# Recognition of a HicB antitoxin by a helical minibinder

The target is a HicB family antitoxin from a type II toxin-antitoxin system of Gammaproteobacteria.

Target sequence: MNSNILKHKGQVGSIEHDLDRGLLYGKLLFINDLVTYEAENLRALEQEFRVSVDEYLADCAAMGIEPNKPFKGSFNIRIGRELHKKLALKAAGEGLGLNEAVQLAVERFVVGEERY

Starting minibinder, 94 residues: SKQELLLKRKSLSRANEKAMRWAERSKGKAPTKELIQTLEDVEEHALEFRAMAEELHEEDPEDEEIKESIEEAEEILEQVYEVFAEIEEYLRSQ

The predicted pose of the binder on its target:
């Protein structure tokens, strides 16, 4: 959901809240390092998110480490044995590799959600 | 590698510092699922950090930064477990 995600310099972060204390917070998503941020309102949270990303990238550069990046185009999924079988048989019948079939299915899901 | 360890140390230390402030502000209140998830994230990463540091320590037992990293991981875990224990006591005392 776009309203729950922040983006900066190729990094993606969450937005969460603790209404009892009037606190907003989040963390960078889809990477192996734990990078978090917090603030008392959404404008400040967006600023803290950007600062946290910049800080993480600067730390990586100072240490000569390539930063983790989300969305490498590869991930593991578990869709259950029956769905996996149906997908594999359908792909074979259409002359597609399994990865091609999954990519088509994902494209349809993503495009369908963006019916504007 | 030691560089990767020290990067994890920085990120984890910052995240734990914020989590501990959040836990302190939550004393005497029902914990949110978000606070619990944040503590679980810190715990998970502290365990991974400690495992990495211990592995590097076997390779270089005299490196003071690696020794300090193990000590910090254990301190972070102690803090997180203390907060979990406080949460459990609160829930029992309702």
């Amino acid at each position: 959901m776009n309203s729950n995600i922040l983006k900066h310099k190729g990094q993606v972060g969450s937005i969460e809240h603790d209404l009892d204390r009037g606190l907003l917070y989040g963390k960078l998503l889809f990477i192996n390092d734990l990078v978090t941020y917090e603030a008392e309102n959404l404008r400040a949270l967006e600023q803290e998110f950007r600062v946290s990303v910049d800080e993480y990238l600067a730390d990586c550069a100072a240490m000569g480490i390539e930063p983790n990046k989300p969305f490498k185009g590869s991930f593991n999924i578990r869709i259950g044995r029956e769905l996996h079988k149906k997908l594999a048989l359908k792909a074979a019948g259409e002359g597609l590799g399994l990865n091609e079939a999954v990519q088509l299915a994902v494209e349809r899901f993503v495009v369908g959600e963006e019916r504007y | 590698s030691k560089q990767e360890l020290l990067l994890k140390r920085k990120s984890l230390s910052r995240a734990n510092e914020k989590a501990m402030r959040w836990a302190e502000r939550s004393k005497g209140k029902a914990p949110t699922k978000e606070l619990i998830q944040t503590l679980e994230d810190v715990e998970e990463h502290a365990l991974e950090f400690r495992a990495m540091a211990e592995e590097l320590h076997e390779e270089d037992p005299e490196d003071e930064e690696i020794k300090e990293s193990i000590e910090e991981a254990e301190e972070i875990l102690e803090q997180v477990y203390e907060v979990f224990a406080e949460i459990e006591e609160y829930l029992r005392s309702q």

The site centres on a target loop bearing Asp33, Leu34 and Val35. On one side lie acidic Asp59 and nonpolar Met63 and Ile65; on the other lie Asp18, Arg21, Leu23 and Tyr25. Helix 1 of the binder spans these regions, while helix 2 meets target Tyr25, Lys27 and Leu34.

All structures and changes in binding described here are predicted, not measured. Each mutation is made in the working design, the best one so far.

## K10Q

With K10Q, the binder is predicted to perform like the starting design. Lys10, on helix 1, forms a salt bridge with target Asp59 and rests against Met63; glutamine keeps only the latter contact. The bridge seems dispensable, perhaps because binder Arg14 also pairs with that aspartate. Lys10 stays.

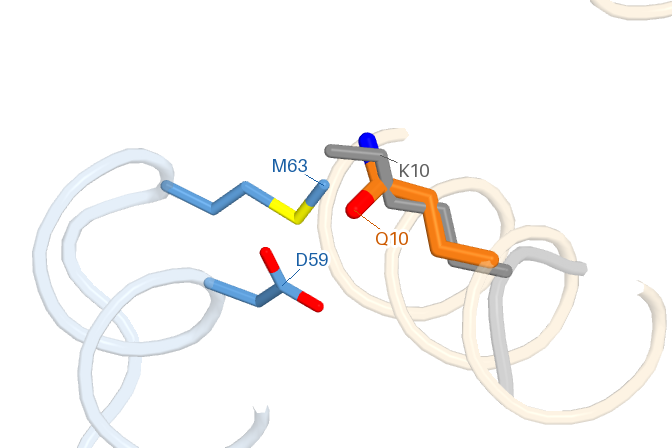
K10Q beside target Asp59 and Met63, with the old side chain gray, the new one orange and target residues blue. Throughout, dashed lines are the polar contacts of just the one model drawn; only those that persist from model to model count as bonds in the text.

## S11N

The S11N variant is predicted to bind more tightly than the working design. Ser11, on helix 1, only grazes the target's central loop, whereas asparagine settles against target Asp33 and Val35. Its longer reach probably fills a gap while remaining polar beside a carboxylate. Binder Glu4 and His45 also gain contacts, while Leu7, Lys10 and Arg14 lose some. S11N is carried forward.

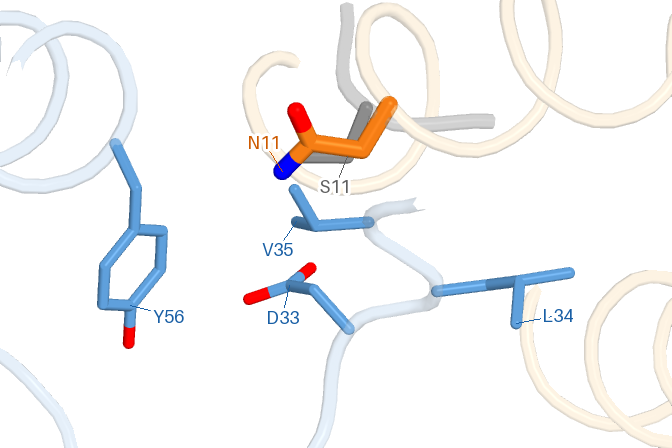
S11N with target Asp33, Leu34, Val35 and Tyr56.

## E75K

The computed affinity with E75K roughly equals that of the working design. Neither glutamate nor lysine at this helix 3 position holds a lasting contact with the target, which likely explains why reversing the charge matters so little. Glu75 stays.

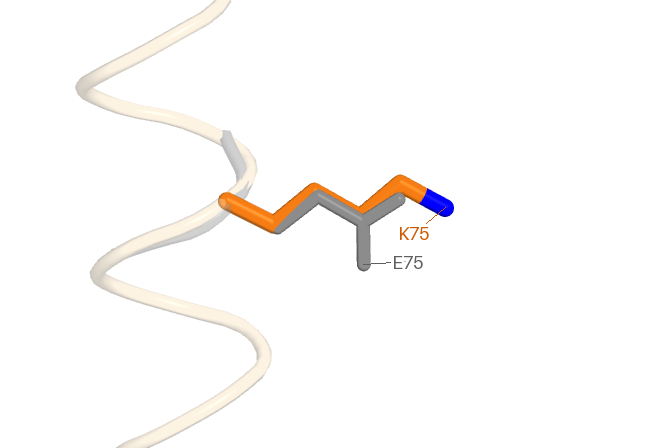
E75K, with no target residue close enough to draw.

## L12F

Set against the working design, L12F is predicted to bind worse. On helix 1, leucine and phenylalanine alike merely brush target Leu34. Contacts shift elsewhere: binder Asn11 leaves target Asp33, for example, while binder Ala15 reaches target Thr36. The bulkier ring may reseat the helix, but these mixed changes offer no clear explanation. Leu12 is retained.

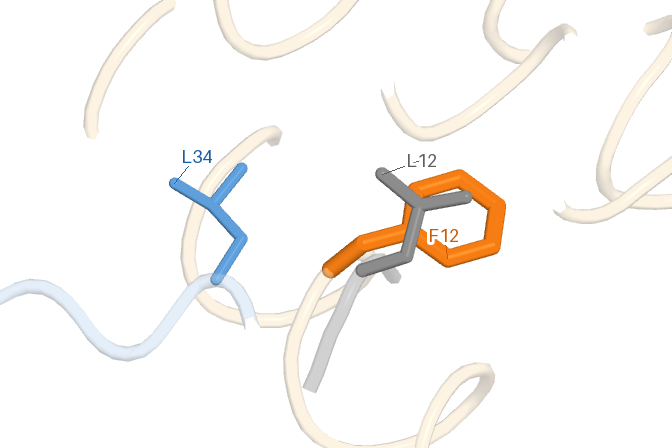
L12F with target Leu34.

## E34G

With E34G, the binder is expected to outperform the working design. Glu34, on helix 2, lies against target Tyr25, a contact that glycine largely gives up. Elsewhere, binder Gln3 gains a hydrogen bond to the backbone of target Met63, binder Leu7 reaches target Asp33, and binder Arg14 regains its salt bridge with target Asp59.

Removing a carboxylate may ease repulsion from this acidic surface, since Glu34 sits near target Glu16 in the starting model. The lost bulk could also let the binder settle differently. E34G joins S11N in the working design.

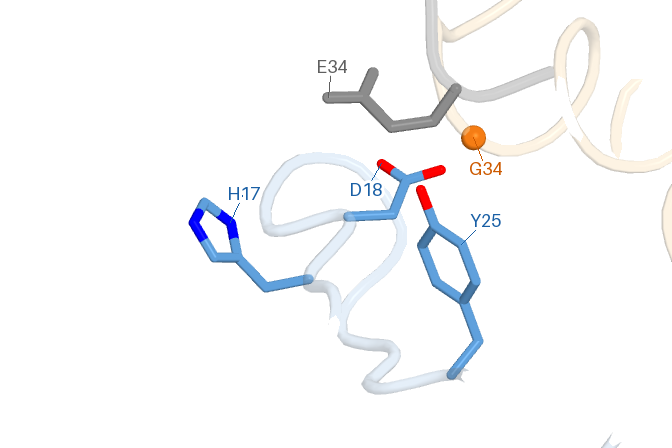
E34G with target His17, Asp18 and Tyr25.

## H45V

The H45V variant is modelled as binding less tightly than the working design. His45, on helix 2, lies across target Asp33 and Leu34, but valine reaches only the leucine. A short, nonpolar side chain seems a poor match for this partly charged loop. Binder Leu7 also loses target Asp33, and binder Ser26 its hydrogen bond to target Arg21. His45 stays.

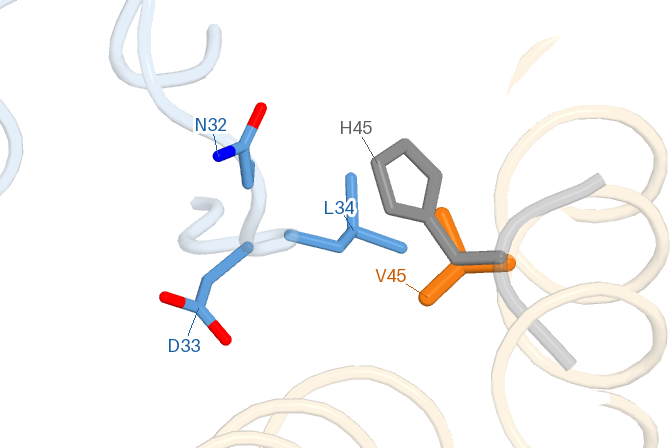
H45V with target Asn32, Asp33 and Leu34.

## H45K

The predicted affinity with H45K trails that of the working design. Lysine keeps contact with target Leu34 and donates a hydrogen bond to the backbone of target Asn32, yet the same contacts disappear as with valine. Length and polarity apparently cannot replace the fit of the flat imidazole ring. The mutation is dropped.

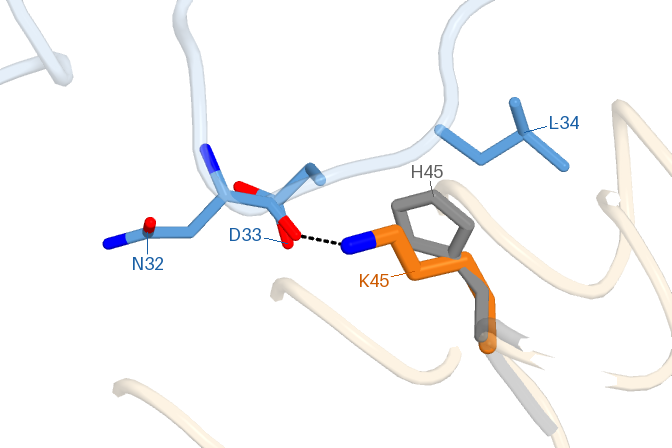
H45K with target Asn32, Asp33 and Leu34.

## L7S

Compared with the working design, L7S is predicted to bind far worse. Leu7, on helix 1, nestles among target Asp33, Asp59, Met63 and Ile65. Serine only skims target Cys60, Met63 and Ile65, and binder Asn11 loses its contact with target Asp33. The small hydroxyl side chain probably leaves a hydrophobic patch uncovered. Leu7 stays.

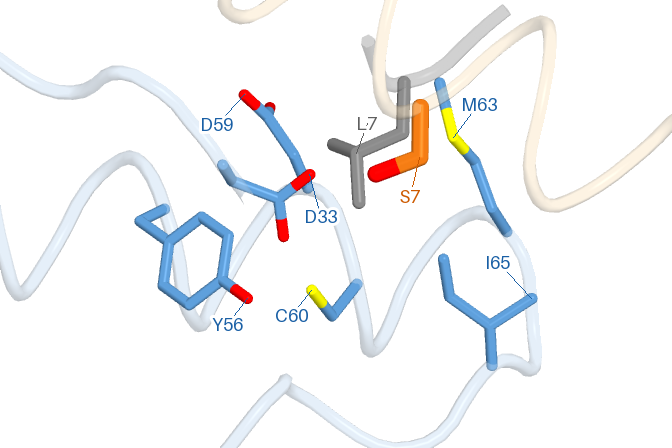
L7S with target Asp33, Tyr56, Asp59, Cys60, Met63 and Ile65.

## K8R

With K8R, the modelled binder performs like the working design. Lys8, on helix 1, forms a salt bridge with target Asp33 and a hydrogen bond to the backbone of Asn32. Arginine makes neither, and binder Ser26 and His45 also lose contacts. A new hydrogen bond from binder Asn11 to target Asp33 may compensate. Lys8 is retained.

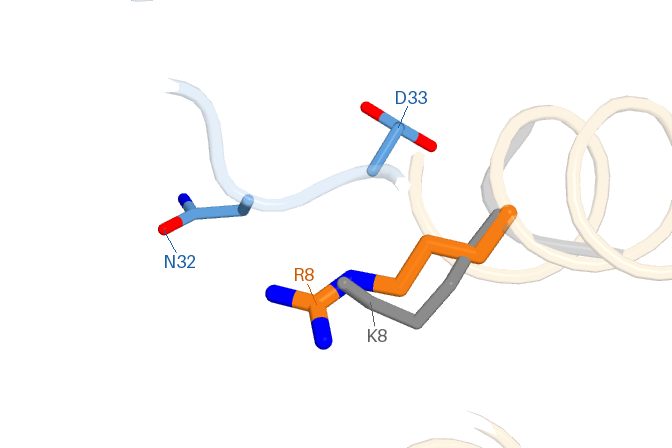
K8R with target Asn32 and Asp33.

## A15L

The A15L variant is predicted to bind far less tightly than the working design. Ala15, on helix 1, sets its methyl group against target Leu34. With leucine, the complex cannot be modelled reliably, so its contacts are unknown. The branched side chain plausibly needs more room than this close approach allows. Ala15 stays.

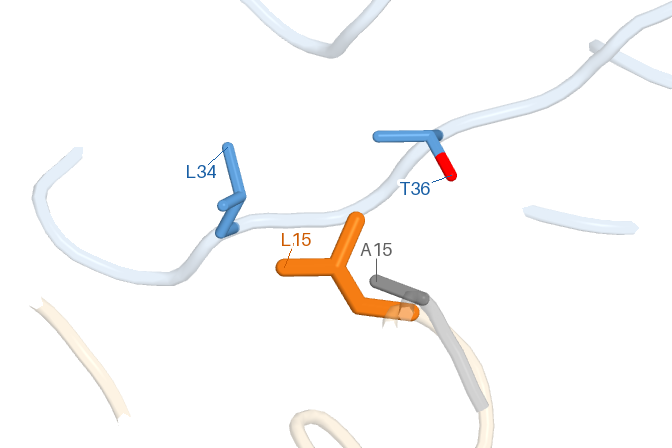
A15L with target Leu34 and Thr36.

## A15M

The computed affinity with A15M falls far below that of the working design. Again, no trustworthy arrangement of the complex emerges. Methionine is unbranched and flexible, which suggests that size, more than branching, is the obstacle beside target Leu34. Alanine is kept.

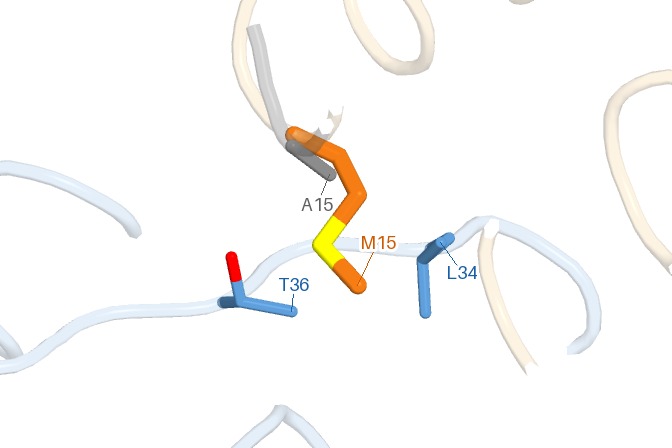
A15M with target Leu34 and Thr36.

## R25P

Set against the working design, R25P gives about equivalent predicted binding. Arg25, late in helix 1, has only glancing contact with the target, as does proline. Binder Trp22 trades packing against target Asp18 for a backbone hydrogen bond with target Arg21, and binder Gln37 gains a hydrogen bond to target Tyr25. Proline usually disrupts helices, but may be tolerated so near the end of one. Arg25 stays.

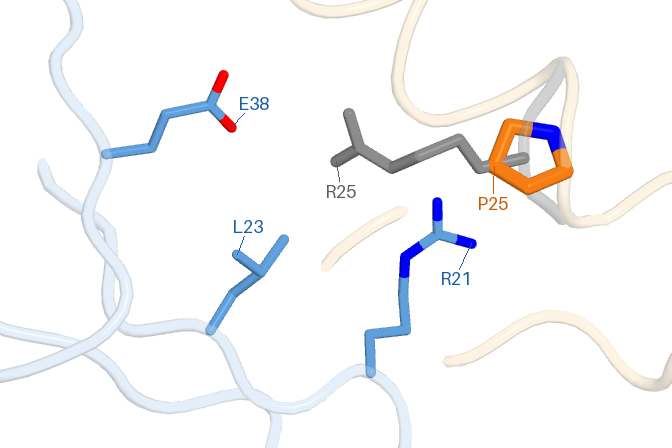
R25P with target Arg21, Leu23 and Glu38.

## E4L

With E4L, the binder is expected to perform like the working design. Glu4, early in helix 1, scarcely reaches target Ile65, whereas leucine leans against it. The added nonpolar contact may be too exposed at this edge of the site to contribute much. Glu4 is retained.

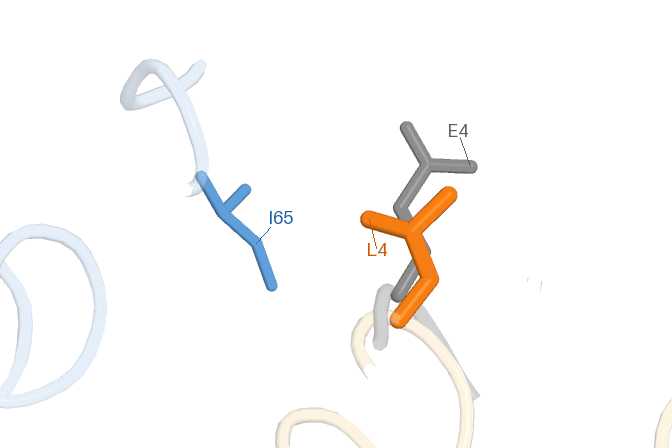
E4L with target Ile65.

## A30E

The A30E variant is predicted to bind about as tightly as the working design. Ala30, in the loop after helix 1, makes a backbone hydrogen bond with target Arg21. Glutamate loses it and, despite its complementary charge, forms no lasting contact. That bond appears to matter little by itself. Ala30 stays.

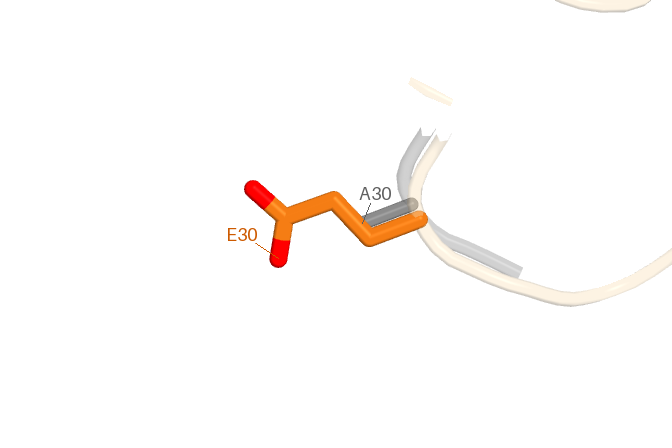
A30E, with no target residue close enough to draw.

## L7G

The modelled affinity with L7G trails that of the working design by a wide margin. Glycine retains only faint contact with target Met63 and Ile65, and binder Lys8 and Asn11 lose contacts with the central loop. Together with L7S, this suggests that leucine both covers nonpolar surface and steadies its neighbours. Glycine may also weaken the helix. Leu7 is kept.

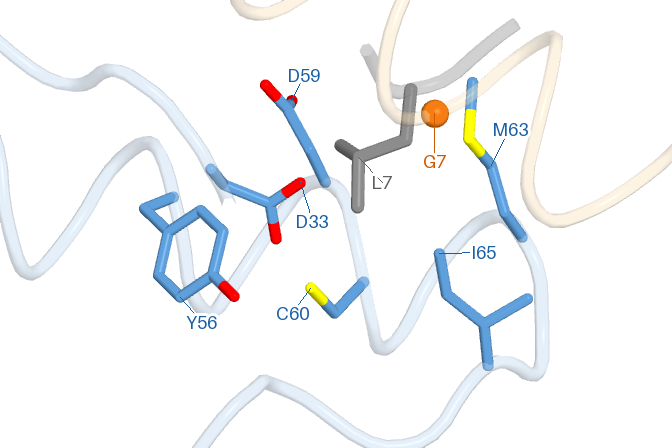
L7G with target Asp33, Tyr56, Asp59, Cys60, Met63 and Ile65.

## K29W

Compared with the working design, K29W is predicted to bind about equally well. Lysine and tryptophan at this loop position both rest against target Arg21, so the large ring finds no new partner. Binder Leu7 and Ser26 lose the same contacts as in the His45 variants without evident cost, suggesting that those earlier setbacks arise at position 45 itself. Lys29 stays.

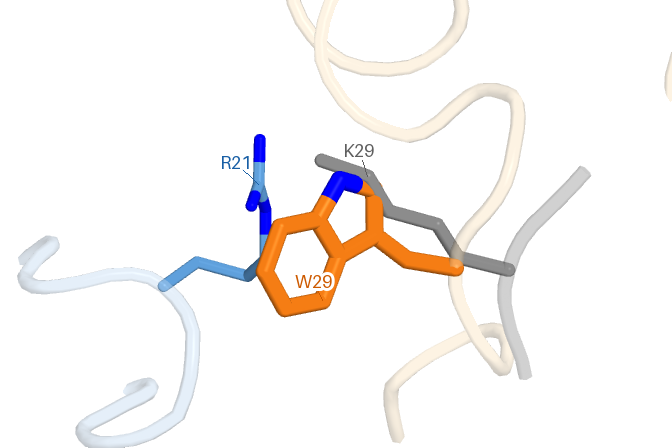
K29W with target Arg21.

## W22Y

With W22Y, the binder is predicted to outperform the working design. There, Trp22 on helix 1 lies against target Asp18, Leu23 and Tyr25. Tyrosine keeps the contacts with target Asp18 and Leu23, exchanges Tyr25 for Arg21, and adds a hydrogen bond to Asp18.

The phenol probably suits this mixed surface by combining a ring for packing with a hydroxyl for the carboxylate. Tryptophan also donates a hydrogen bond there in the starting model, so the advantage may be one of geometry. Elsewhere, binder Lys18 gains contact with target Glu38, while binder Gln3 and Val42 lose contacts. W22Y is carried forward.

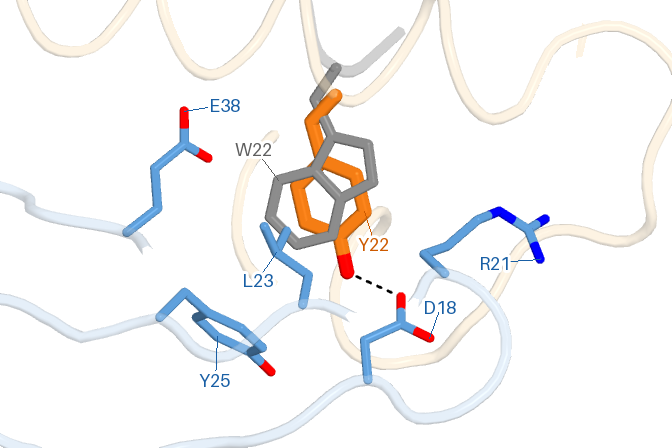
W22Y with target Asp18, Arg21, Leu23, Tyr25 and Glu38.

## L35K

The L35K variant is expected to bind less tightly than the working design. Leu35, on helix 2, hardly meets target Asp18, and lysine makes no persistent contact. Binder Ser26 loses its hydrogen bond to target Arg21, but other designs tolerate that loss, so the contacts leave this result unexplained. Leu35 stays.

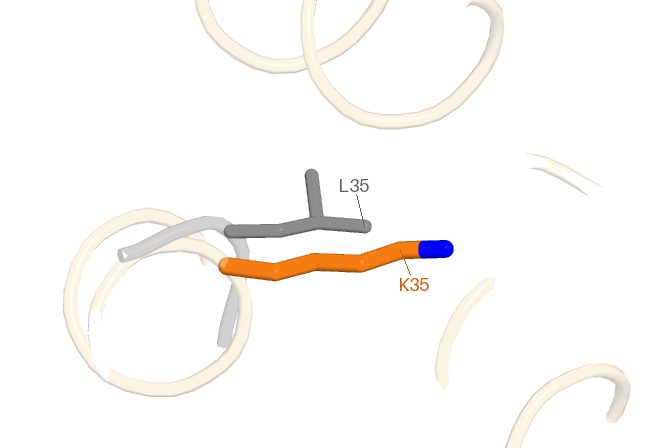
L35K, with no target residue close enough to draw.

## S11N+E34G+W22Y

The best design overall is S11N+E34G+W22Y. Its interface is modelled with confidence, and its predicted binding is far better than that of the starting design.

Final sequence: SKQELLLKRKNLSRANEKAMRYAERSKGKAPTKGLIQTLEDVEEHALEFRAMAEELHEEDPEDEEIKESIEEAEEILEQVYEVFAEIEEYLRSQ

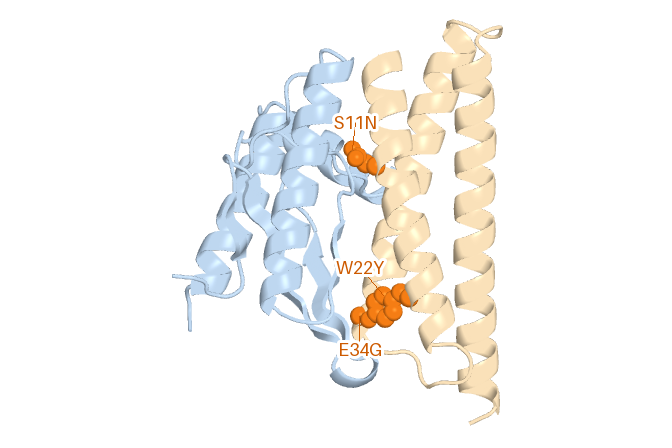
The final complex, with the target pale blue, the binder pale orange and the side chains that differ from the start as orange spheres.

## What the target asks of a binder

The predictions favor a helix whose side chains match the space available along the site. Binder position 7 calls for a substantial hydrophobic group, such as leucine, against target Met63 and Ile65, and position 15 for a small one, alanine, against target Leu34. At the central loop, binder Asn11 and His45 fare better than the alternatives tried. Near target Asp18 and Tyr25, the models prefer a hydrogen-bonding tyrosine at binder position 22 and glycine over glutamate at 34.

Salt bridges to target Lys27, Asp33, Glu38 and Asp59 surround these contacts, although those from binder Lys8 and Lys10 each appear replaceable. Mutations at binder positions 4, 25, 29, 30 and 75 make little predicted difference. The changes most to avoid are shrinking Leu7 and enlarging Ala15, followed by valine or lysine at 45, phenylalanine at 12 and lysine at 35.